Q: The target is cellular retinoic acid-binding protein 1, a small carrier of retinoic acid inside cells, possibly shown here as just one of its domains: MTFNGTWKVERNDNYDKFMEQMGINLVKRKLAAHDNLKMTIEQSGDTFHVKEHSNFRNLDIDFTLGVTFEYSLADGTDVSGSWTIEGDMMKGVFVRKDNGKQLTTTRVVQGDELIQSYSYDGVDAKRIFKRS
The starting binder is a 75-residue helical minibinder: SIKEQLRELVEIAEKILNDEKPSSETISFFEILEEVMEDLLEEKELDEEEKEFVRERLKDIRARLKKAKKKAKKQ

Predicted starting complex, target first:
Amino acid sequence: MTFNGTWKVERNDNYDKFMEQMGINLVKRKLAAHDNLKMTIEQSGDTFHVKEHSNFRNLDIDFTLGVTFEYSLADGTDVSGSWTIEGDMMKGVFVRKDNGKQLTTTRVVQGDELIQSYSYDGVDAKRIFKRS
Amino acid sequence: SIKEQLRELVEIAEKILNDEKPSSETISFFEILEEVMEDLLEEKELDEEEKEFVRERLKDIRARLKKAKKKAKKQ
Repeated sequence: MTFNGTWKVERNDNYDKFMEQMGINLVKRKLAAHDNLKMTIEQSGDTFHVKEHSNFRNLDIDFTLGVTFEYSLADGTDVSGSWTIEGDMMKGVFVRKDNGKQLTTTRVVQGDELIQSYSYDGVDAKRIFKRS
Repeated sequence: SIKEQLRELVEIAEKILNDEKPSSETISFFEILEEVMEDLLEEKELDEEEKEFVRERLKDIRARLKKAKKKAKKQ
């Protein structure tokens, strides 16, 4: 099982409620709901190159498993944290710089789907990506 | 405020028009804006003044989208 590939968001579960809990305003939530996010993941050893492409921004994200890095979410929220792998699950633990609260995310590949789960302040959500 | 959020969105749209971006990117961007504005018109959080603002912007977006699509066909 590998995370490598190009993944296109196909559906969301509770994502609007999660964004609302994160403090993302109404217009930004609507933009995110209609945006066409594509994510290309390239792993080499413990190093990952992730390219996010959408109608509103393109990012190249480089990280090494277990190594803290900084990242800005689409709404401009700055977080700091790291990714690890536990068995077949990729787990990200991040802290928001503005309030110190924790955001936990996971990635699991199941067939041609990548399931990205989020947990923040008691709200859970999912984004399901399809391999393209 | 919702009005501030909408104003920022309009400013982004105007910047795209001024940057002379490829017609396909312009069309895609305005299609998303159209969808967002239509979705906003169904939101209970907006009062009638805010909905009228959205309706006016939606009309402008649709006109610009029509022009952009016509331009793309000529290419």
Where does one sit on the other?

A: Mostly on the target's helical stretch Leu26, Val27, Lys30, Leu31 and His34, with nearby loop residues Asn25, Asp35, Asn36, Asn55 and Phe56. The binder's helix 1 lays Gln5, Leu6 and Leu9 along Asn25, Val27 and Leu31. Helix 2 supplies Ser28, Phe29 and Ile32 near Asn55 and Phe56, Glu35 and Val36 near His34, and Asp39 and Leu40 near Lys30. Glu43 and Glu45, in the loop that follows, reach Leu26.

Q: How solid is any of this?

A: It is all computed: the structures are models, the verdicts on binding are read from them, and nothing has been measured at the bench. Each variant is compared with the reference, the best design so far, which at first is the starting binder.

Q: Indicate whether E43D raises, lowers, or preserves binding to the target.

A: It is predicted to preserve it, so the reference stays. Glu43 packs against the target's Leu26 and Lys30 and forms a salt bridge with Lys30. Asp43 keeps the salt bridge and the Leu26 contact but no longer packs on Lys30, while the binder's Glu45 gains a salt bridge with the target's Arg29. Probably the retained negative charge is what counts here.

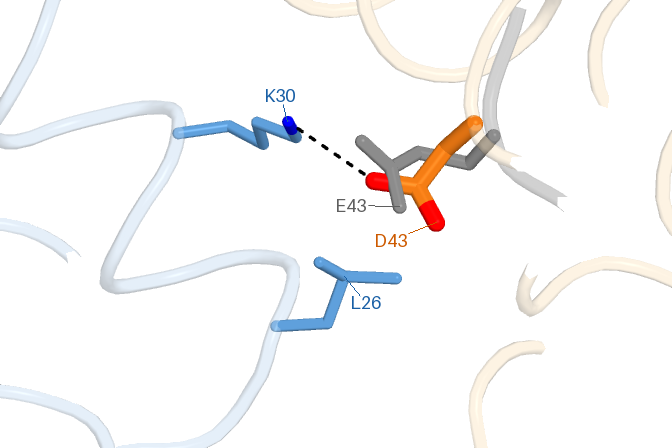
E43D in close-up, with the old side chain in gray, the new one in orange, and the target's Leu26 and Lys30 in blue. In every panel, a dashed line is a polar contact in that particular model; some don't hold up in repeat predictions, and the text doesn't count them.

Q: Is binding to the target preserved in the L33I variant?

A: Yes, essentially preserved, by prediction; the reference is unchanged. Leu33, on helix 2, only grazes the target's Leu31, and Ile33 makes no lasting contact. The two are similar greasy side chains, and there seems to be little contact here to lose.

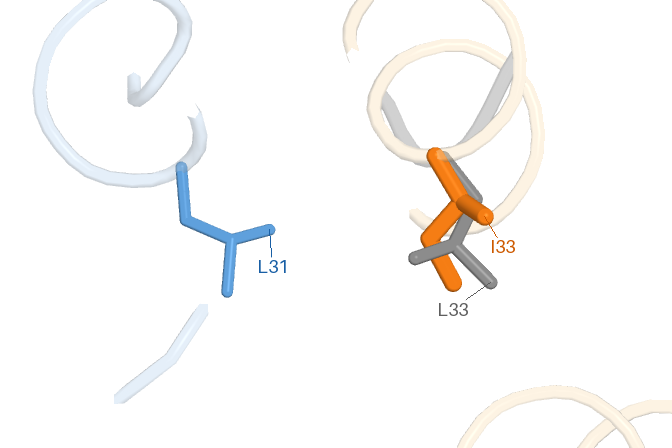
L33I in close-up beside the target's Leu31.

Q: What about E45D: good idea or bad idea for binding?

A: Neither, really; predicted binding holds steady and the reference stays. Glu45 packs on the target's Leu26 but sits near Glu20, another negative charge. The shorter Asp45 has no steady contact, while the binder's Ile2 now packs on Leu26. That new contact may make up for the lost one.

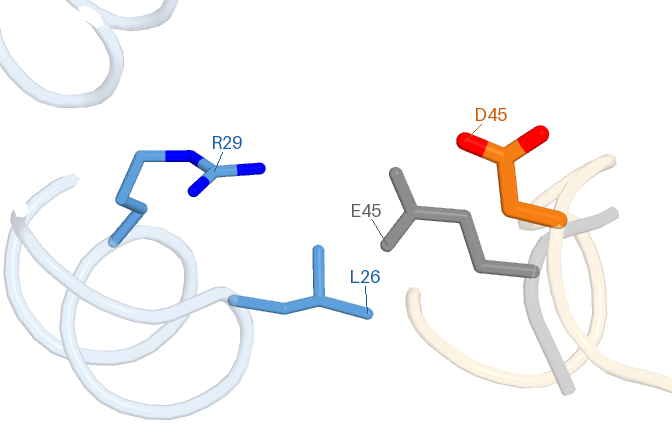
E45D in close-up, with the target's Leu26 and Arg29.

Q: Indicate whether L40F raises, lowers, or preserves binding.

A: It lowers predicted binding, so Leu40 stays. On helix 2, Leu40 packs on the target's Leu26 and Lys30. Phe40 touches both and adds Val27, yet the hydrogen bond from Gln5's side chain to the backbone of Val27 disappears. The bulkier ring may disturb its surroundings, so more contact at this position does not mean a better interface.

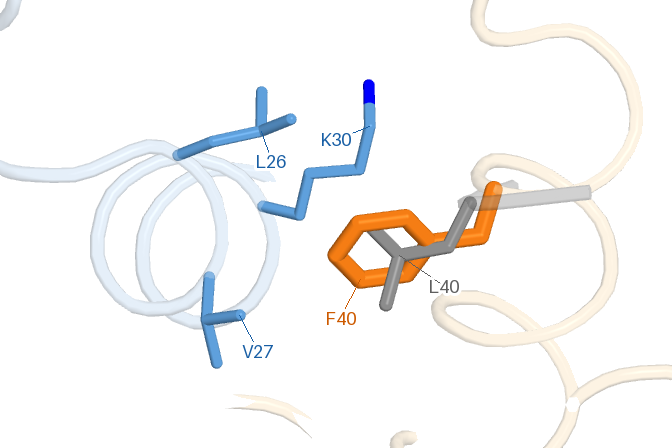
L40F in close-up, with the target's Leu26, Val27 and Lys30.

Q: Is binding preserved in the D39W variant?

A: No, it is predicted to fall sharply, and the reference stands. Asp39, on helix 2, packs on the target's Lys30, forms a salt bridge with it, and hydrogen-bonds to His34. With Trp39 the model finds no placement it can trust, so there are no new contacts to read. Trp carries no negative charge to pair with Lys30, which likely matters.

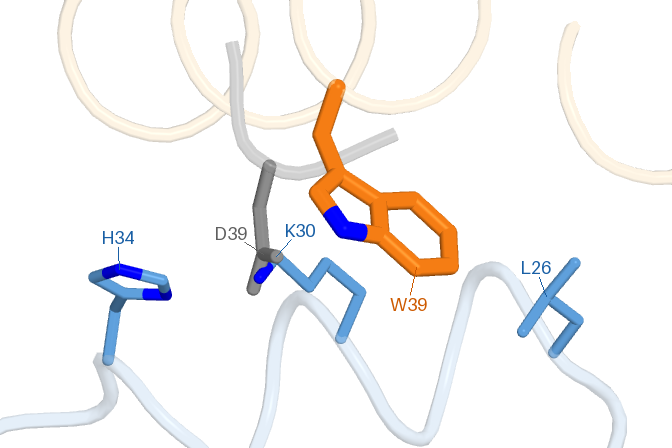
D39W in close-up, with the target's Leu26, Lys30 and His34.

Q: And L46F: good idea or bad idea?

A: Bad idea, by prediction; binding drops and the reference stays. Leu46, in the loop after helix 2, brushes the target's Leu26, whereas Phe46 packs on it properly. The contacts improve while the verdict worsens, so they don't explain the result.

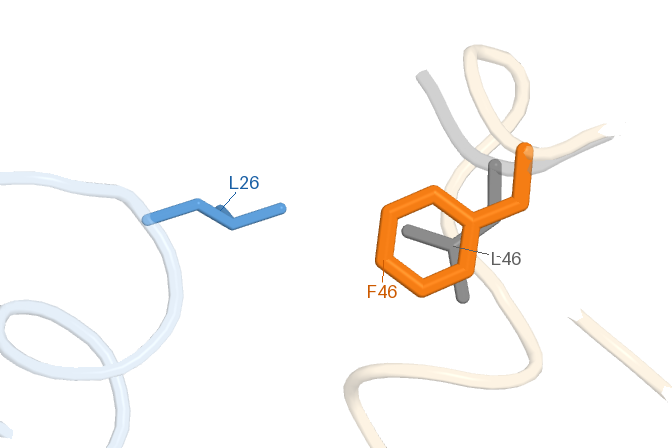
L46F in close-up beside the target's Leu26.

Q: Indicate whether Q5M raises, lowers, or preserves binding.

A: It lowers predicted binding, and Gln5 is kept. On helix 1, Gln5 packs on the target's Asn25 and Val27, and its side chain hydrogen-bonds to the backbone of Val27. Met5 keeps the packing but cannot make that bond. Elsewhere, Asp39 loses its salt bridge with Lys30 as Glu45 gains one with Arg29. The missing polar group is a likely part of the cause, though not an isolated one.

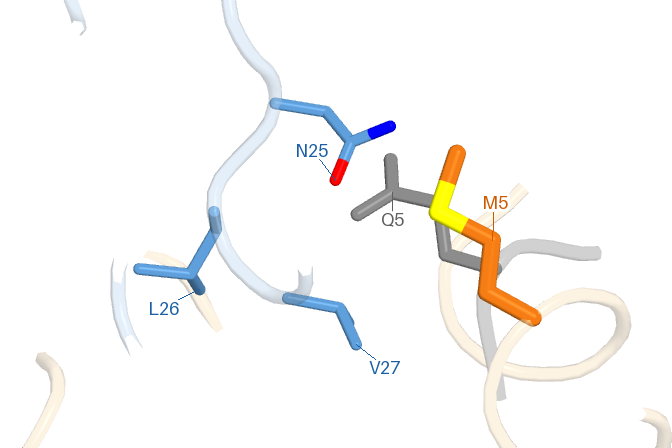
Q5M in close-up, with the target's Asn25, Leu26 and Val27.

Q: Is binding preserved in the L6V variant?

A: Yes, about the same by prediction, with no change of reference. Leu6, on helix 1, packs on the target's Val27; the smaller Val6 only skims it. The Asp39 salt bridge with Lys30 is also missing from this model, yet the verdict holds. The contacts alone would suggest a loss, so they leave this one unexplained.

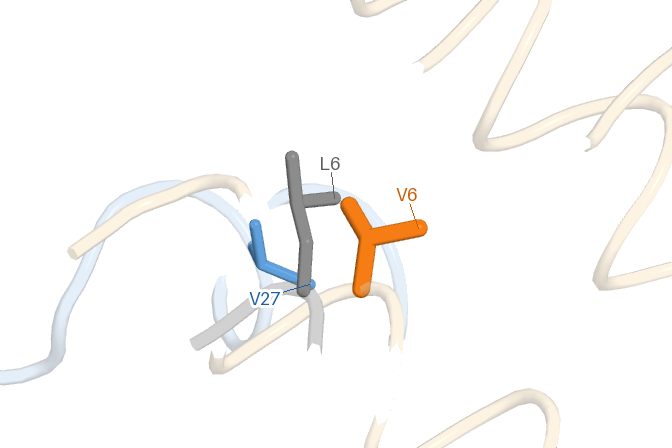
L6V in close-up beside the target's Val27.

Q: E45S, then: good idea or bad idea?

A: Neither; binding is predicted to stay level, and the reference remains. Glu45's packing on the target's Leu26 shrinks to a light touch with Ser45, but the negative charge near Glu20 goes too. Those effects may cancel. Since Asp45 also comes out level, this loop position looks tolerant.

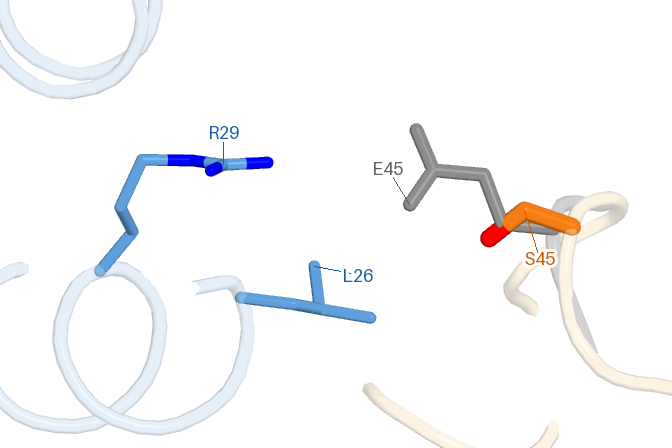
E45S in close-up, with the target's Leu26 and Arg29.

Q: Indicate whether L40A raises, lowers, or preserves binding.

A: It lowers predicted binding by a large margin, so Leu40 stays. Leu40 covers the target's Leu26 and Lys30, while the model with Ala40 gives no dependable placement. Ala is probably too small to fill the space Leu occupies.

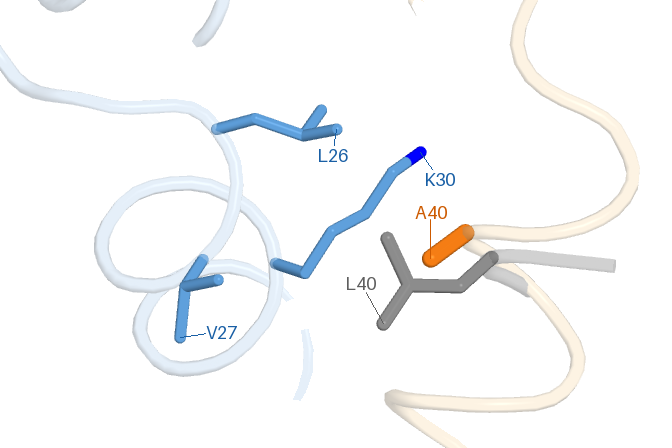
L40A in close-up, with the target's Leu26, Val27 and Lys30.

Q: Is binding preserved in the L40P variant?

A: No, it is greatly reduced by prediction, and the reference holds. The contacts with the target's Leu26 and Lys30 again give way to a model without a reliable pose. Proline fits poorly within a helix, and it is smaller than Leu; either could contribute.

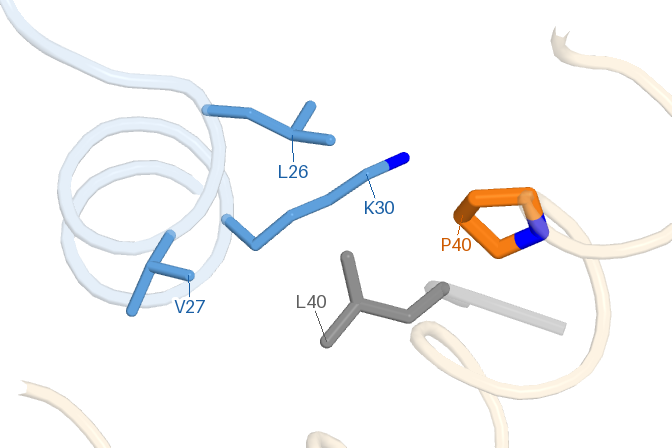
L40P in close-up, with the target's Leu26, Val27 and Lys30.

Q: Then D39G: good idea or bad idea?

A: Bad idea; predicted binding falls steeply and Asp39 stays. Gly39 has no side chain to replace the salt bridge with the target's Lys30 or the hydrogen bond to His34, and it makes no steady contact. Ile32 also loses Phe56, and Val36 loses His34. As with Trp39, the acid is gone, which fits a need for negative charge beside Lys30.

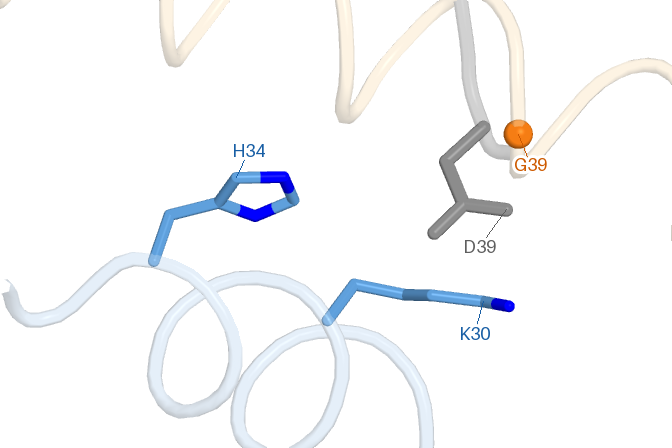
D39G in close-up, with the target's Lys30 and His34.

Q: Indicate whether I32V raises, lowers, or preserves binding.

A: It raises predicted binding, and I32V becomes the reference. On helix 2, Ile32 packs on the target's His34, Asn55 and Phe56. Val32 keeps His34 and Phe56 but gives up Asn55, while neighboring Leu33 now packs on Phe56. The slightly smaller side chain may let Leu33 settle closer.

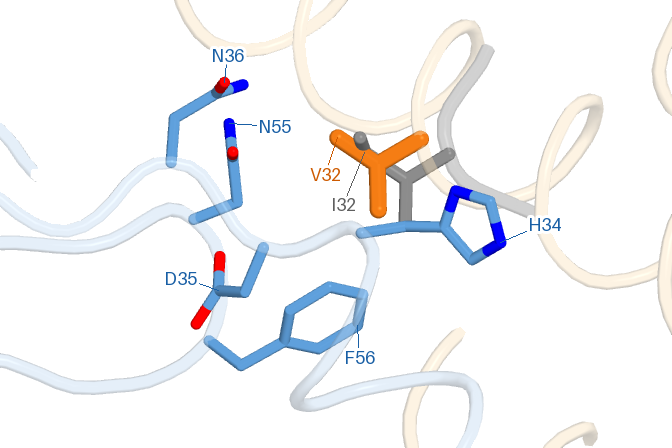
I32V in close-up, with the target's His34, Asp35, Asn36, Asn55 and Phe56.

Q: On that new reference, is binding preserved in the L46V variant?

A: No, it's reduced by prediction, so I32V alone remains the reference. Val46 brushes the target's Leu26 much as Leu46 does. The losses lie elsewhere: Leu9 leaves Val27, Val36 leaves His34, and Asp39 drops its salt bridge with Lys30. Why a change at position 46 would do this isn't clear from the contacts.

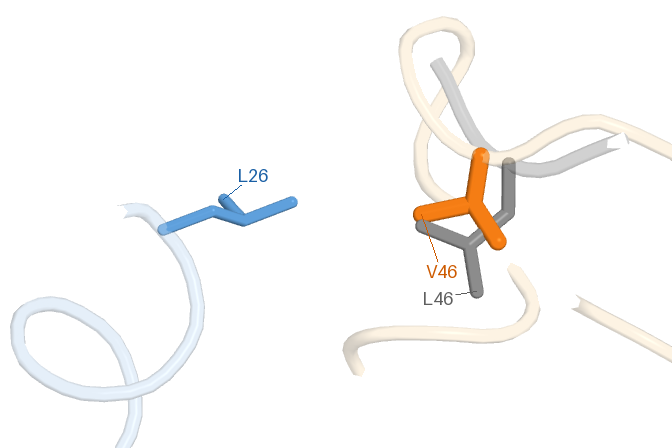
L46V in close-up beside the target's Leu26.

Q: And L33Y: good idea or bad idea?

A: Good idea; predicted affinity rises, and I32V/L33Y becomes the reference. Leu33 already packs on the target's Phe56 in the I32V background, and Tyr33 packs there too. An aromatic ring probably suits Phe56 better than Leu's branched chain does.

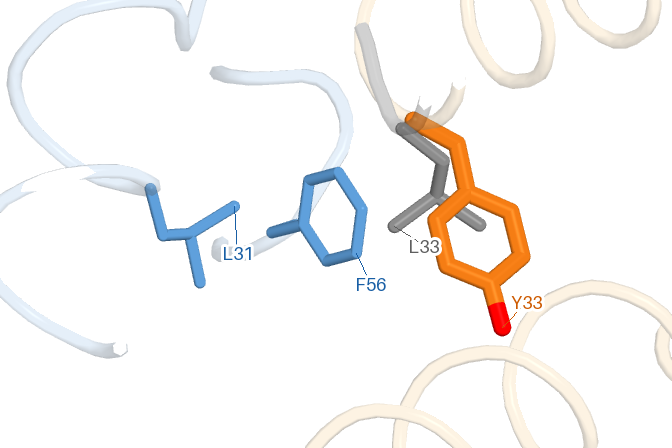
L33Y in close-up, with the target's Leu31 and Phe56.

Q: Indicate whether F29L, added to I32V/L33Y, raises, lowers, or preserves binding.

A: It lowers predicted binding, and Phe29 is kept. Phe29, on helix 2, packs on the target's Asn55 and Phe56, but Leu29 reaches only Phe56. Ile16 also loses Phe56, and Leu40 loses Val27. The smaller, non-aromatic side chain likely covers this patch less well.

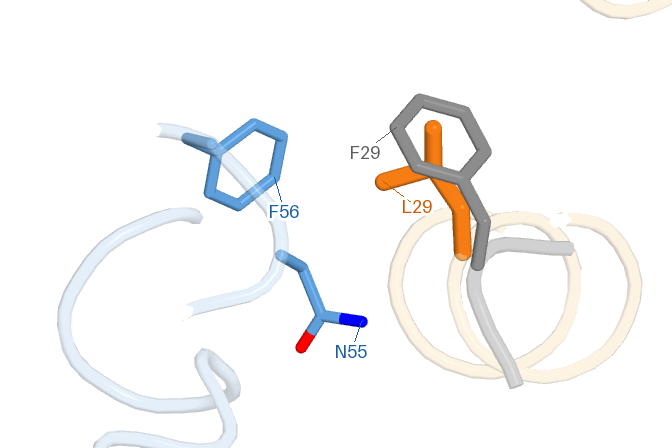
F29L in close-up, with the target's Asn55 and Phe56.

Q: Is binding preserved in the V36A variant?

A: No, it is predicted to drop by a wide margin, so I32V/L33Y stays the reference. Val36, on helix 2, packs on the target's Lys30, Leu31 and His34; Ala36 keeps the first two and loses His34. Ile16 and Tyr33 also lose Phe56, and Phe29 loses Asn55. Ala is probably too small to fill this spot.

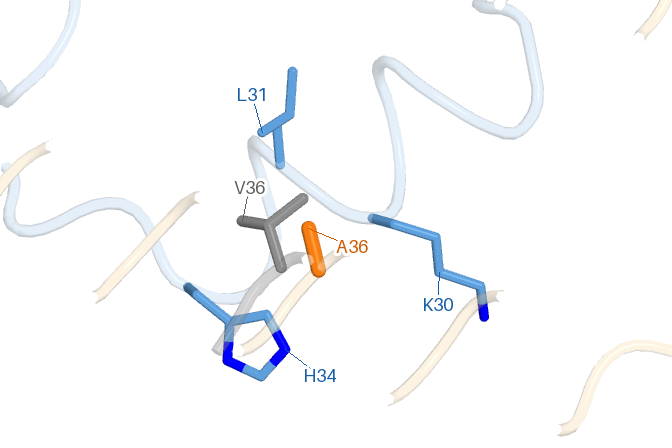
V36A in close-up, with the target's Lys30, Leu31 and His34.

Q: Which design comes out on top?

A: The one with I32V/L33Y, predicted to bind far better than the starting binder, with a confidently modelled interface: SIKEQLRELVEIAEKILNDEKPSSETISFFEVYEEVMEDLLEEKELDEEEKEFVRERLKDIRARLKKAKKKAKKQ

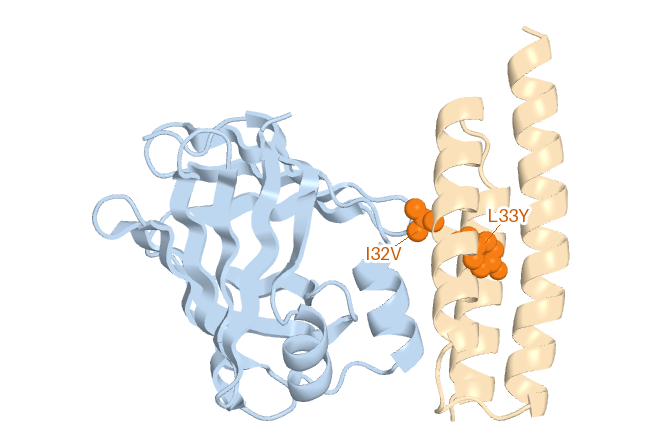
The whole final complex, with the target in pale blue, the binder in pale orange, and the changed side chains at positions 32 and 33 as orange spheres.

Q: So what does this target want from a binder?

A: The predictions favor a helix 2 that fills the groove without crowding it. Position 40 wants Leu: Phe is worse, and Ala and Pro are far worse. Position 36 wants Val rather than the smaller Ala. Position 39 wants Asp, facing the target's Lys30 and His34; Trp and Gly both fail badly there.

Around the target's Phe56, they favor Phe at 29, Val at 32 and Tyr at 33. Tyr33 was tried only with Val32 in place, so its benefit may depend on that partner.

On helix 1, Gln5 is favored over Met, probably in part for its hydrogen bond to the target's backbone, while position 6 accepts Leu or Val. In the loop, position 43 works with either acid, and 45 tolerates Glu, Asp or Ser. Leu46 is best left alone, since Phe and Val both do worse for reasons the contacts don't show.

What to avoid, then, is removing the acid at 39, shrinking the side chains at 36 or 40, or counting on extra contact alone to help.